The target is a MarR family winged helix-turn-helix transcriptional regulator from Pseudomonadota.

Target sequence: MKIIKAPAVDKEVISEMGDTCVLMRARLISRVITAIHDEELAALGIGSAQFALLVVIYQIEPVTRAEIGRYNHQDRSTLTRNMRLLLEQGWIEEIRNPGSARGRPVLLTQAGKDLLYSAEPGWRAAQARARTLLGKQGVSAVMATAKRIMEPQPG

Starting minibinder sequence: MTLIEFARERFEYAERLRGVAGDTEREIEALRAAFEAFRDNPGDEELNKAFWRAHRAWKDKFRRLYEAQ

Modelled complex:
């Protein structure tokens, strides 16, 4: 009986996966930057995901949930939950569009805009911390890559 | 989704909101013209920017009228 195996080859592949996987790096970067923003925005009672969604809605409003999902590459269930929370807080509202059977687009309310204005100091602090973490080259790479993924954006 | 596809969706939605908050005809026509120029020359960065300027102008007019109701 003969076992035909190259154990060192198997170990080197798994080490290579851990050492070089861009998926693992992207998820790590996302988690750390998210935590920084959650920390700096905590006093306002808004999480970084809801904050970012408000900014996106402001940029492309009036806009439906489906359009946001396509624009932002976001899954439907997570987006629906976050939008419900924004509606319940009174930060966005649905437009009544007479005669339309297609989606219900949303706008920021004045309260939503005021919340974003109030978030400026925390947002700037979080940005400074995140940019220090990434370094100048890291910031440039993130911004350039995001631009390629989303193509030039409104506003 | 491509830049043109997204721009088309935003223009078409502005058209569906025609009359909802008041008179936005001038802004919608400017937006149509900007979209058609960008659609016909999709690699032209200045036409891309011009479309989004027109969209911002339309959005600002729409919001002003909507909020005045």
């Amino acid at each position: 009986m003969k076992i035909i195996k190259a154990p060192a080859v198997d170990k080197e592949v798994i080490s290579e996966m851990g050492d070089t996987c861009v998926l693992m790096r992207a998820r790590l970067i996302s988690r750390v930057i998210t935590a920084i923003h959650d920390e700096e925005l905590a006093a306002l009672g808004i999480g970084s995901a809801q904050f970012a969604l408000l900014v996106v809605i402001y940029q492309i409003e009036p806009v439906t949930r489906a359009e946001i999902g396509r624009y932002n590459h976001q899954d439907r269930s997570t987006l629906t939950r976050n939008m419900r929370l924004l509606l319940e807080q009174g930060w966005i509202e649905e437009i009544r569009n007479p005669g339309s059977a297609r989606g219900r687009p949303v706008l920021l309310t004045q309260a939503g805009k005021d919340l974003l204005y109030s978030a400026e100091p925390g947002w700037r602090a979080a940005q400074a911390r995140a940019r220090t973490l990434l370094g100048k080259q890291g910031v440039s790479a993130v911004m350039a890559t995001a631009k390629r993924i989303m193509e030039p954006q409104p506003g | 989704m491509t830049l043109i596809e997204f721009a088309r969706e935003r223009f078409e939605y502005a058209e569906r909101l025609r009359g909802v908050a008041g008179d936005t005809e001038r802004e919608i026509e400017a937006l149509r013209a900007a979209f058609e120029a960008f659609r016909d020359n999709p690699g032209d960065e200045e036409l891309n920017k011009a479309f989004w300027r027109a969209h911002r102008a339309w959005k600002d007019k729409f919001r002003r009228l909507y909020e005045a109701q």

All structures here are computed, and every statement about binding rests on evaluating those predicted interfaces, with nothing measured.

The first step edits the binder's Arg63 to Lys, in helix 3, and is predicted to leave the stability of the complex about the same. Lysine keeps arginine's salt bridge to target Glu61 and its hydrogen bond to the backbone of target Leu108, so either positive side chain seems to serve. The starting design remains the best design so far, and each step builds on it until another replaces it.

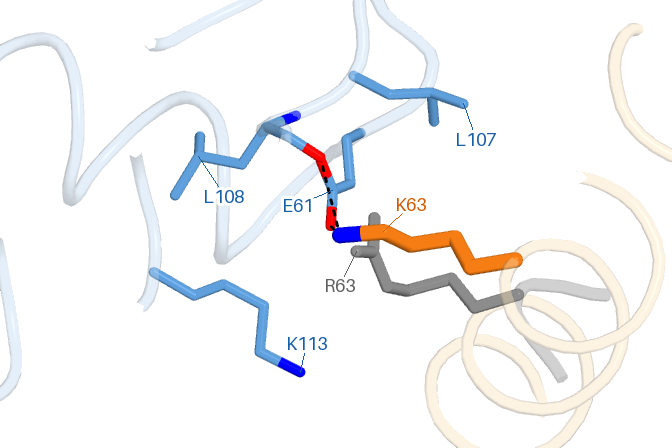
Arg63 to Lys, with the old side chain in gray, the new one in orange, and target Glu61, Leu107, Leu108 and Lys113 in blue. Each close-up shows one of several predicted models, with close polar atoms joined by dashes; only those that persist from model to model count as bonds in the text.

Arg56 to Lys, also in helix 3, makes no real difference to the predicted stability. Neither side chain has a lasting contact with the target, and the edit is dropped.

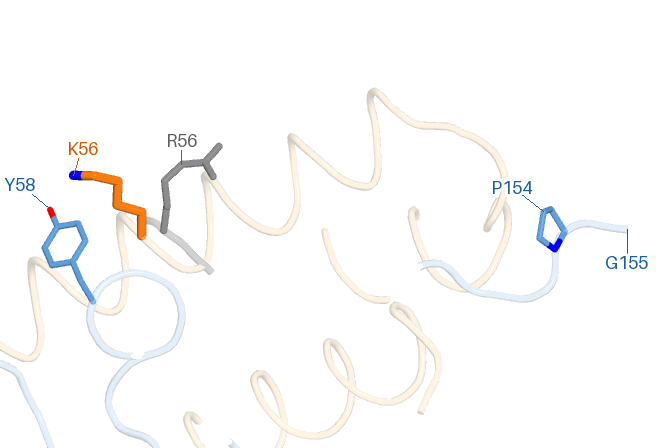
Arg56 to Lys, shown with target Tyr58, Pro154 and Gly155.

With Glu45 to Asp, in the same helix, the complex is predicted to be about as stable as before. Glutamate has no consistent partner, while aspartate forms a salt bridge with target Lys147 but also sits near the negative target Glu151. Attraction and repulsion may cancel, and Glu45 stays.

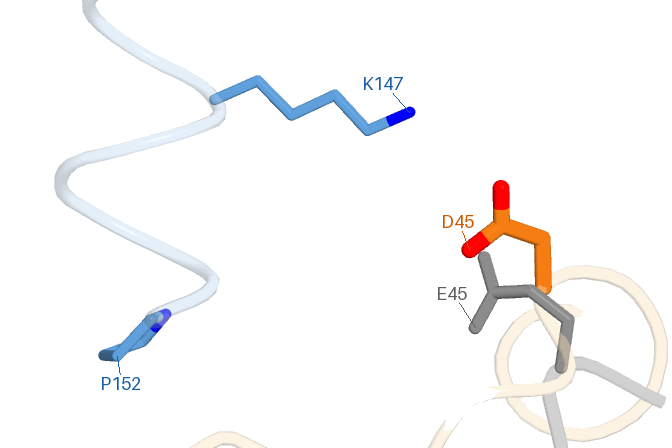
Glu45 to Asp, shown with target Lys147 and Pro152.

Arg63 to Gln is predicted to destabilize the complex and is not kept. The variant has no reliable bound structure, so its contacts can't be read. Since lysine is tolerated here, the likely cause is losing the positive charge that pairs with target Glu61.

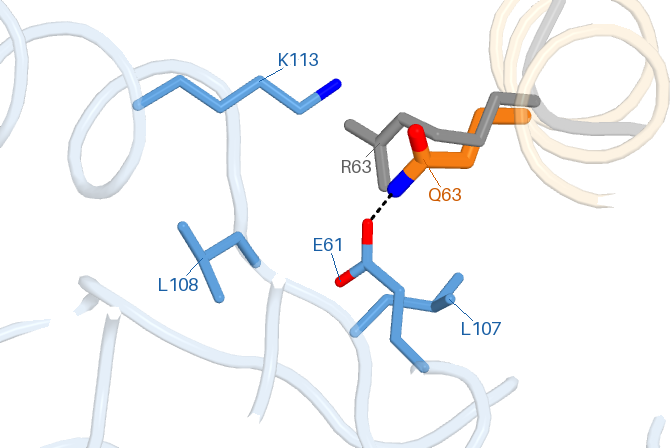
Arg63 to Gln, shown with target Glu61, Leu107, Leu108 and Lys113.

Next comes Met1 to Asn at the binder's N-terminus, with no appreciable predicted effect. Methionine rests against target Arg70, and asparagine against target Pro152 instead. Neither contact looks decisive, and Met1 is retained.

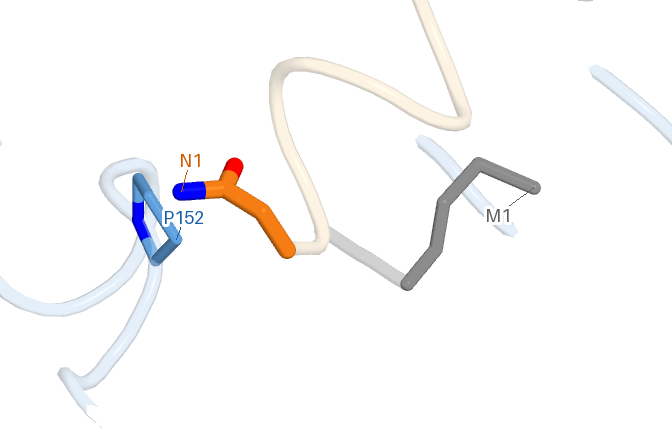
Met1 to Asn near target Pro152, with the old binder superimposed on the new pose.

Tyr66 to Phe, near the end of helix 3, is predicted to destabilize the complex severely. Tyrosine lies against target Ile95 and Leu107 and hydrogen bonds to target Glu93, whereas the variant can't be placed with confidence. Only the hydroxyl has been removed, which suggests that its hydrogen bond matters and the ring alone is insufficient. Tyr66 stays.

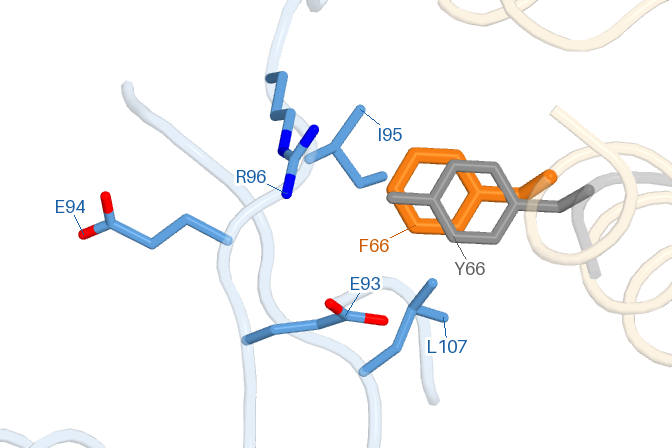
Tyr66 to Phe, shown with target Glu93, Ile95, Arg96 and Leu107.

In helix 1, Glu9 to Ala leaves the predicted stability essentially unchanged. Alanine gives up a salt bridge to target Arg70, but also removes a negative charge from beside target Glu67. The two effects may offset each other, and the edit is set aside.

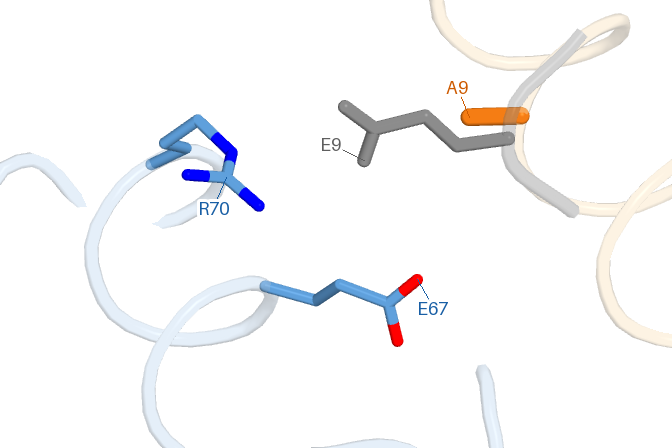
Glu9 to Ala, shown with target Glu67 and Arg70.

Leu3 to Ala, at the start of helix 1, is predicted to be neutral and is not adopted. Alanine still touches target Glu151, so leucine's extra bulk apparently adds little.

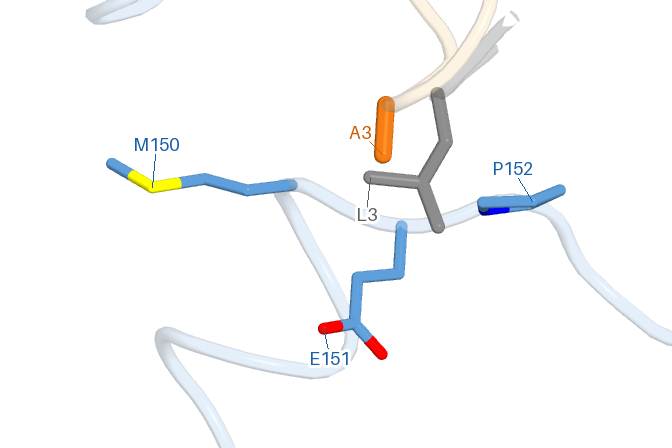
Leu3 to Ala, shown with target Met150, Glu151 and Pro152.

Further along that helix, Arg16 to Lys is predicted neither to stabilize nor to destabilize the complex. Arginine sits close to the like charge of target Arg102. Lysine instead contacts target Ala101, and its backbone hydrogen bonds to target Ser100. That bond also appears in several neutral variants that keep arginine, so it seems to need no particular help from lysine. Arg16 remains.

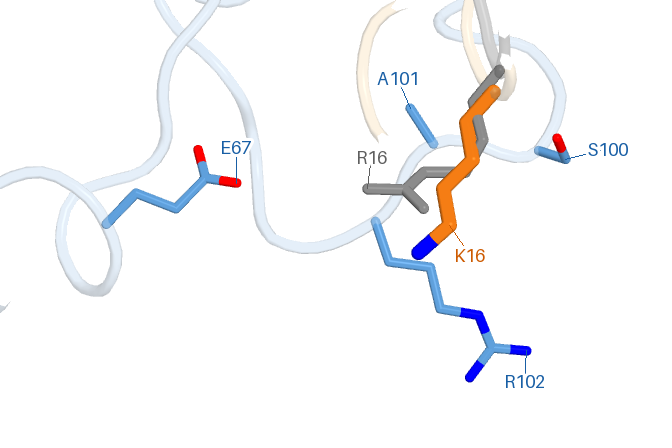
Arg16 to Lys, shown with target Ser100, Ala101 and Arg102.

Combining Arg16 to Trp, Lys59 to Arg and Arg63 to Glu is predicted to destabilize the complex greatly, and all are discarded. No trustworthy binding arrangement emerges. Glutamate at 63 would face the negative target Glu61, a plausible source of repulsion. However, the bulky tryptophan could contribute, as could replacing Lys59, which lies on target Glu61 and hydrogen bonds to the backbone of target Tyr58.

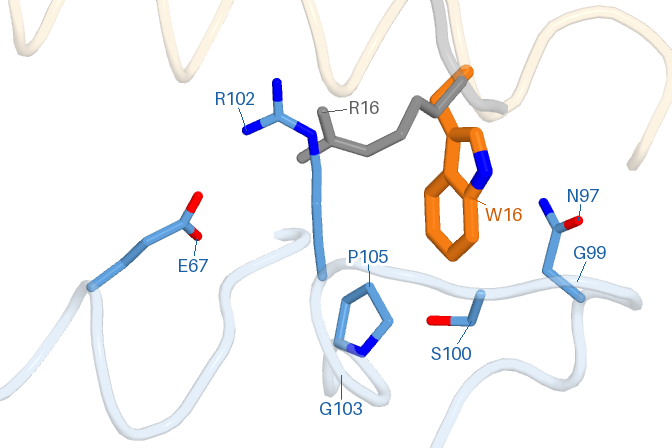
Arg16 to Trp, shown with target Asn97, Gly99, Ser100, Arg102 and Pro105.

For Glu9 to Trp, the prediction is again little change in stability. Tryptophan trades the salt bridge with target Arg70 for packing and a hydrogen bond with target Glu67. With small, acidic and aromatic residues all faring alike, position 9 looks permissive. Glu9 is left in place.

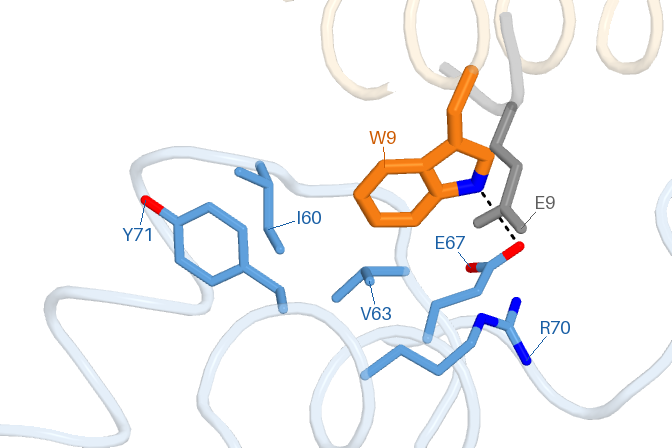
Glu9 to Trp, shown with target Glu67, Arg70 and Tyr71.

Tyr13 to Gln, in the middle of helix 1, is predicted to stabilize the complex greatly. Tyrosine presses against target Thr64 and Pro105, while glutamine only grazes these and their neighbors, including target Pro62 and Arg102. Elsewhere, binder Arg16 now lies against target Ser100 and binder Lys59 forms a salt bridge with target Glu61. Glutamine's own contacts don't explain the gain; perhaps removing the rigid ring lets the helix settle better. This becomes the best design so far.

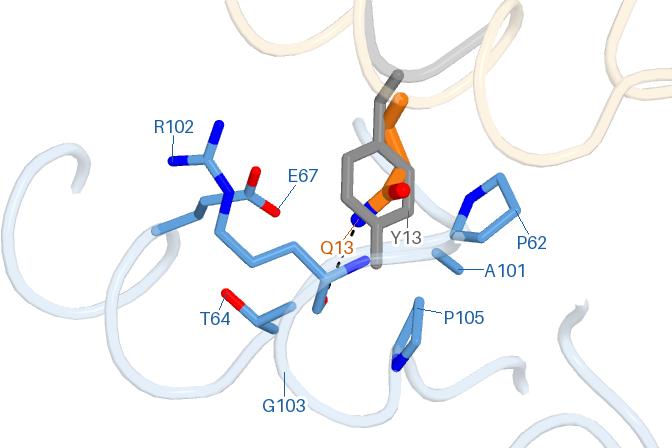
Tyr13 to Gln, shown with target Pro62, Thr64, Glu67, Arg102 and Pro105.

The next step makes Lys59 to Arg, Arg63 to Gln and Tyr66 to Asn together, and is predicted to destabilize the complex. Arg59 reproduces lysine's contacts. Gln63 hydrogen bonds to target Lys113 and the Leu108 backbone but has no salt bridge to target Glu61. Asn66 preserves the hydrogen bond to target Glu93 yet loses the ring's packing against target Ile95 and Arg96. Either loss could be responsible, and none of the edits is kept.

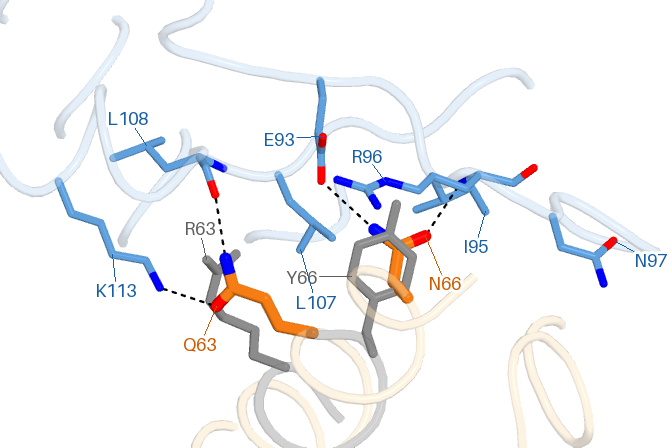
Tyr66 to Asn and Arg63 to Gln, shown with target Glu93, Ile95, Arg96, Leu108 and Lys113.

Leu17 to Arg, His55 to Phe and Tyr66 to Arg, made together, are predicted to destabilize the complex sharply. The variant has no dependable pose and is rejected. Binder Leu17 normally nestles against target Pro62, Ile95 and Ala101, His55 against target Ile60, and Tyr66 against target Ile95 and Leu107. Arginines would probably suit these nonpolar surfaces poorly, though this step can't separate the edits.

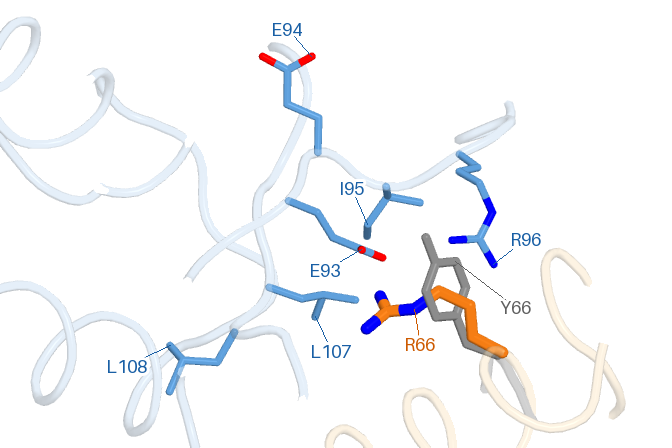
Tyr66 to Arg near target Glu93, Ile95, Arg96 and Leu107, with the variant superimposed on the earlier design's pose.

With Leu3 to Phe, Lys59 to Arg and Arg63 to Gln, the predicted result is a destabilized complex, so these edits are dropped too. Phe3 adds contact with target Pro152, but neither Arg59 nor Gln63 forms a salt bridge with target Glu61. Gln63 only hydrogen bonds to it and lets go of the target Leu108 backbone. This fits the earlier result for glutamine alone, though the other edits may play a part.

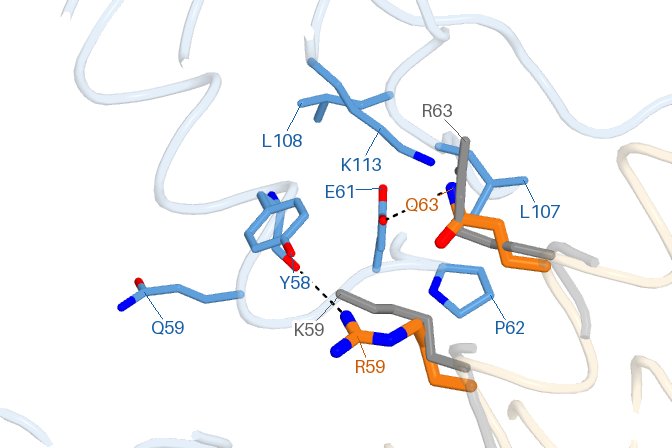
Arg63 to Gln and Lys59 to Arg, shown with target Tyr58, Glu61, Leu108 and Lys113.

Arg10 to Ala, in helix 1, is predicted to destabilize the complex. Arginine hydrogen bonds to the backbone of target Ile60 and Pro62, lies against target Ile60 and Val63, and forms a salt bridge with target Glu67. Alanine is short and uncharged and does none of this, which probably accounts for the result. Arg10 stays.

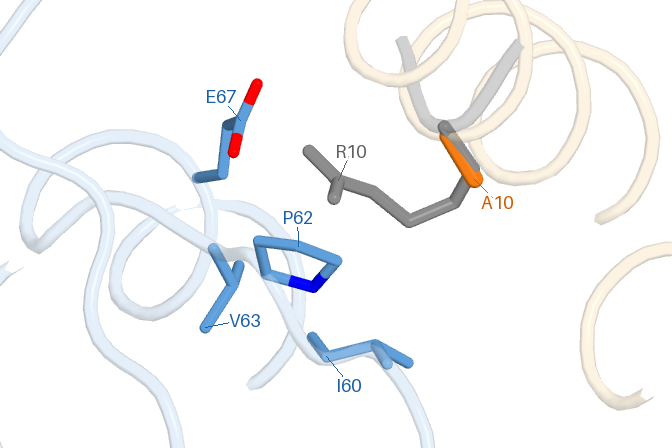
Arg10 to Ala, shown with target Ile60, Pro62, Val63 and Glu67.

Made on its own, His55 to Phe in helix 3 is predicted to stabilize the complex. Both rings sit against target Ile60, but phenylalanine is larger and less polar, so it likely matches that hydrocarbon side chain better. This also points to the arginines as the trouble in the earlier combination. Phe55 joins Gln13 in the best design so far.

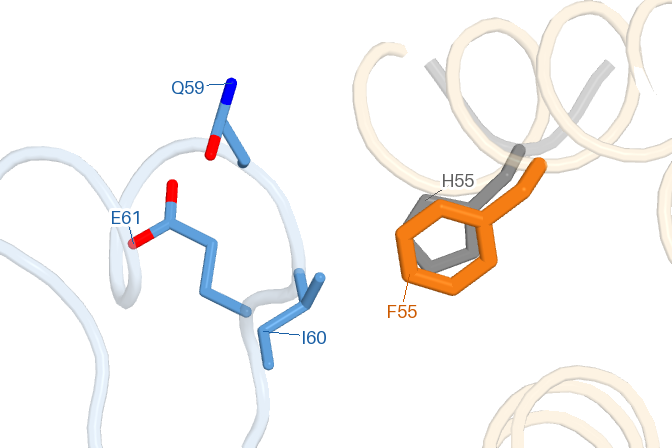
His55 to Phe, shown with target Gln59, Ile60 and Glu61.

Ile4 to Val, Gln13 to Met and Val20 to Ser are together predicted to stabilize the complex further. Position 4 has no regular target contact either way. Gln13, which by now hydrogen bonds to the backbone of target Arg102, gives way to a flexible, nonpolar methionine lying against target Pro62 and Pro105. In the loop after helix 1, position 20 shifts its contact from target Pro98 to Asn97. Binder Arg16 also gains hydrogen bonds to the backbone of target Pro98 and Arg102. A closer fit to this target loop may be the reason, but no single edit can be credited. All are carried forward.

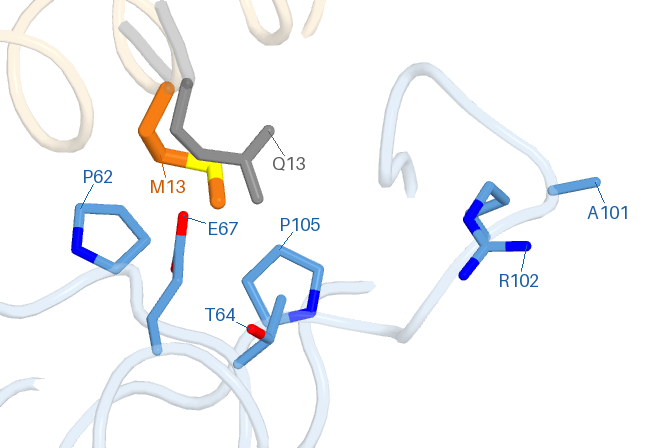
Gln13 to Met, shown with target Pro62, Thr64, Arg102 and Pro105.

Lys59 to Tyr, in helix 3, is predicted to destabilize the complex and is not kept. Tyrosine lies against target Glu61 and Pro62 and hydrogen bonds to Glu61, but that apparently can't replace lysine's salt bridge to Glu61 and its hydrogen bond to the target Tyr58 backbone.

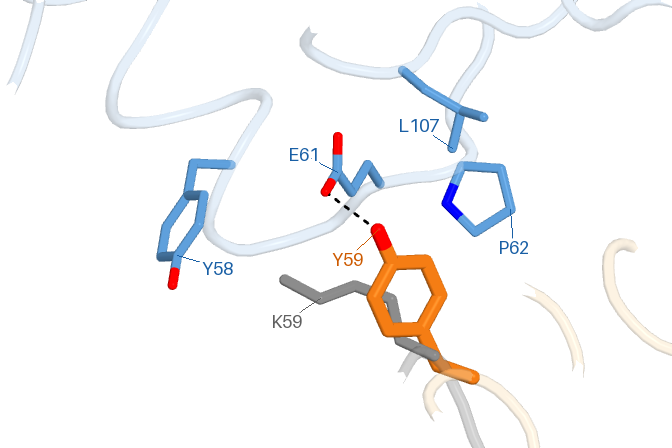
Lys59 to Tyr, shown with target Tyr58, Glu61, Pro62 and Leu107.

The best design overall differs from the start by Ile4 to Val, Tyr13 to Met, Val20 to Ser and His55 to Phe. It is predicted to form a much more stable complex, with a confidently modelled interface.

Final sequence: MTLVEFARERFEMAERLRGSAGDTEREIEALRAAFEAFRDNPGDEELNKAFWRAFRAWKDKFRRLYEAQ

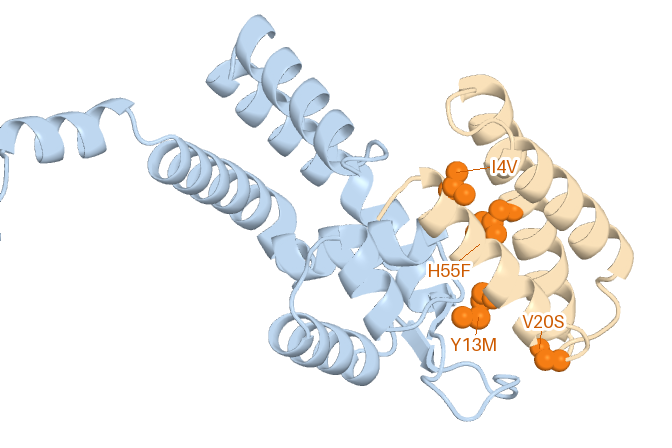
The final complex, with the target in pale blue, the binder in pale orange and the side chains that differ from the start as orange spheres.

Against this target, the predictions favor long, positive side chains at binder positions 10, 59 and 63, which pair with target Glu67 or Glu61 and hydrogen bond to the nearby backbone. They favor tyrosine at 66, offering a hydroxyl to target Glu93 and a ring to target Ile95 and Leu107. Phenylalanine at 55 suits target Ile60, and the best design retains binder Leu17, Trp58 and Phe62 on the nonpolar surface around target Pro62 and Ile95. At 13, a slim, flexible glutamine or methionine is preferred to tyrosine, with binder Arg16 next to it engaging the target loop from Pro98 to Pro105.

The predictions argue against removing the positive charge at 10, 59 or 63 and against losing the hydroxyl at 66. Arginine at 17 or 66 is also suspect, though each was tried only in combination. Binder positions 1, 3, 9, 45 and 56 tolerate the single edits tried but show no predicted gain from them.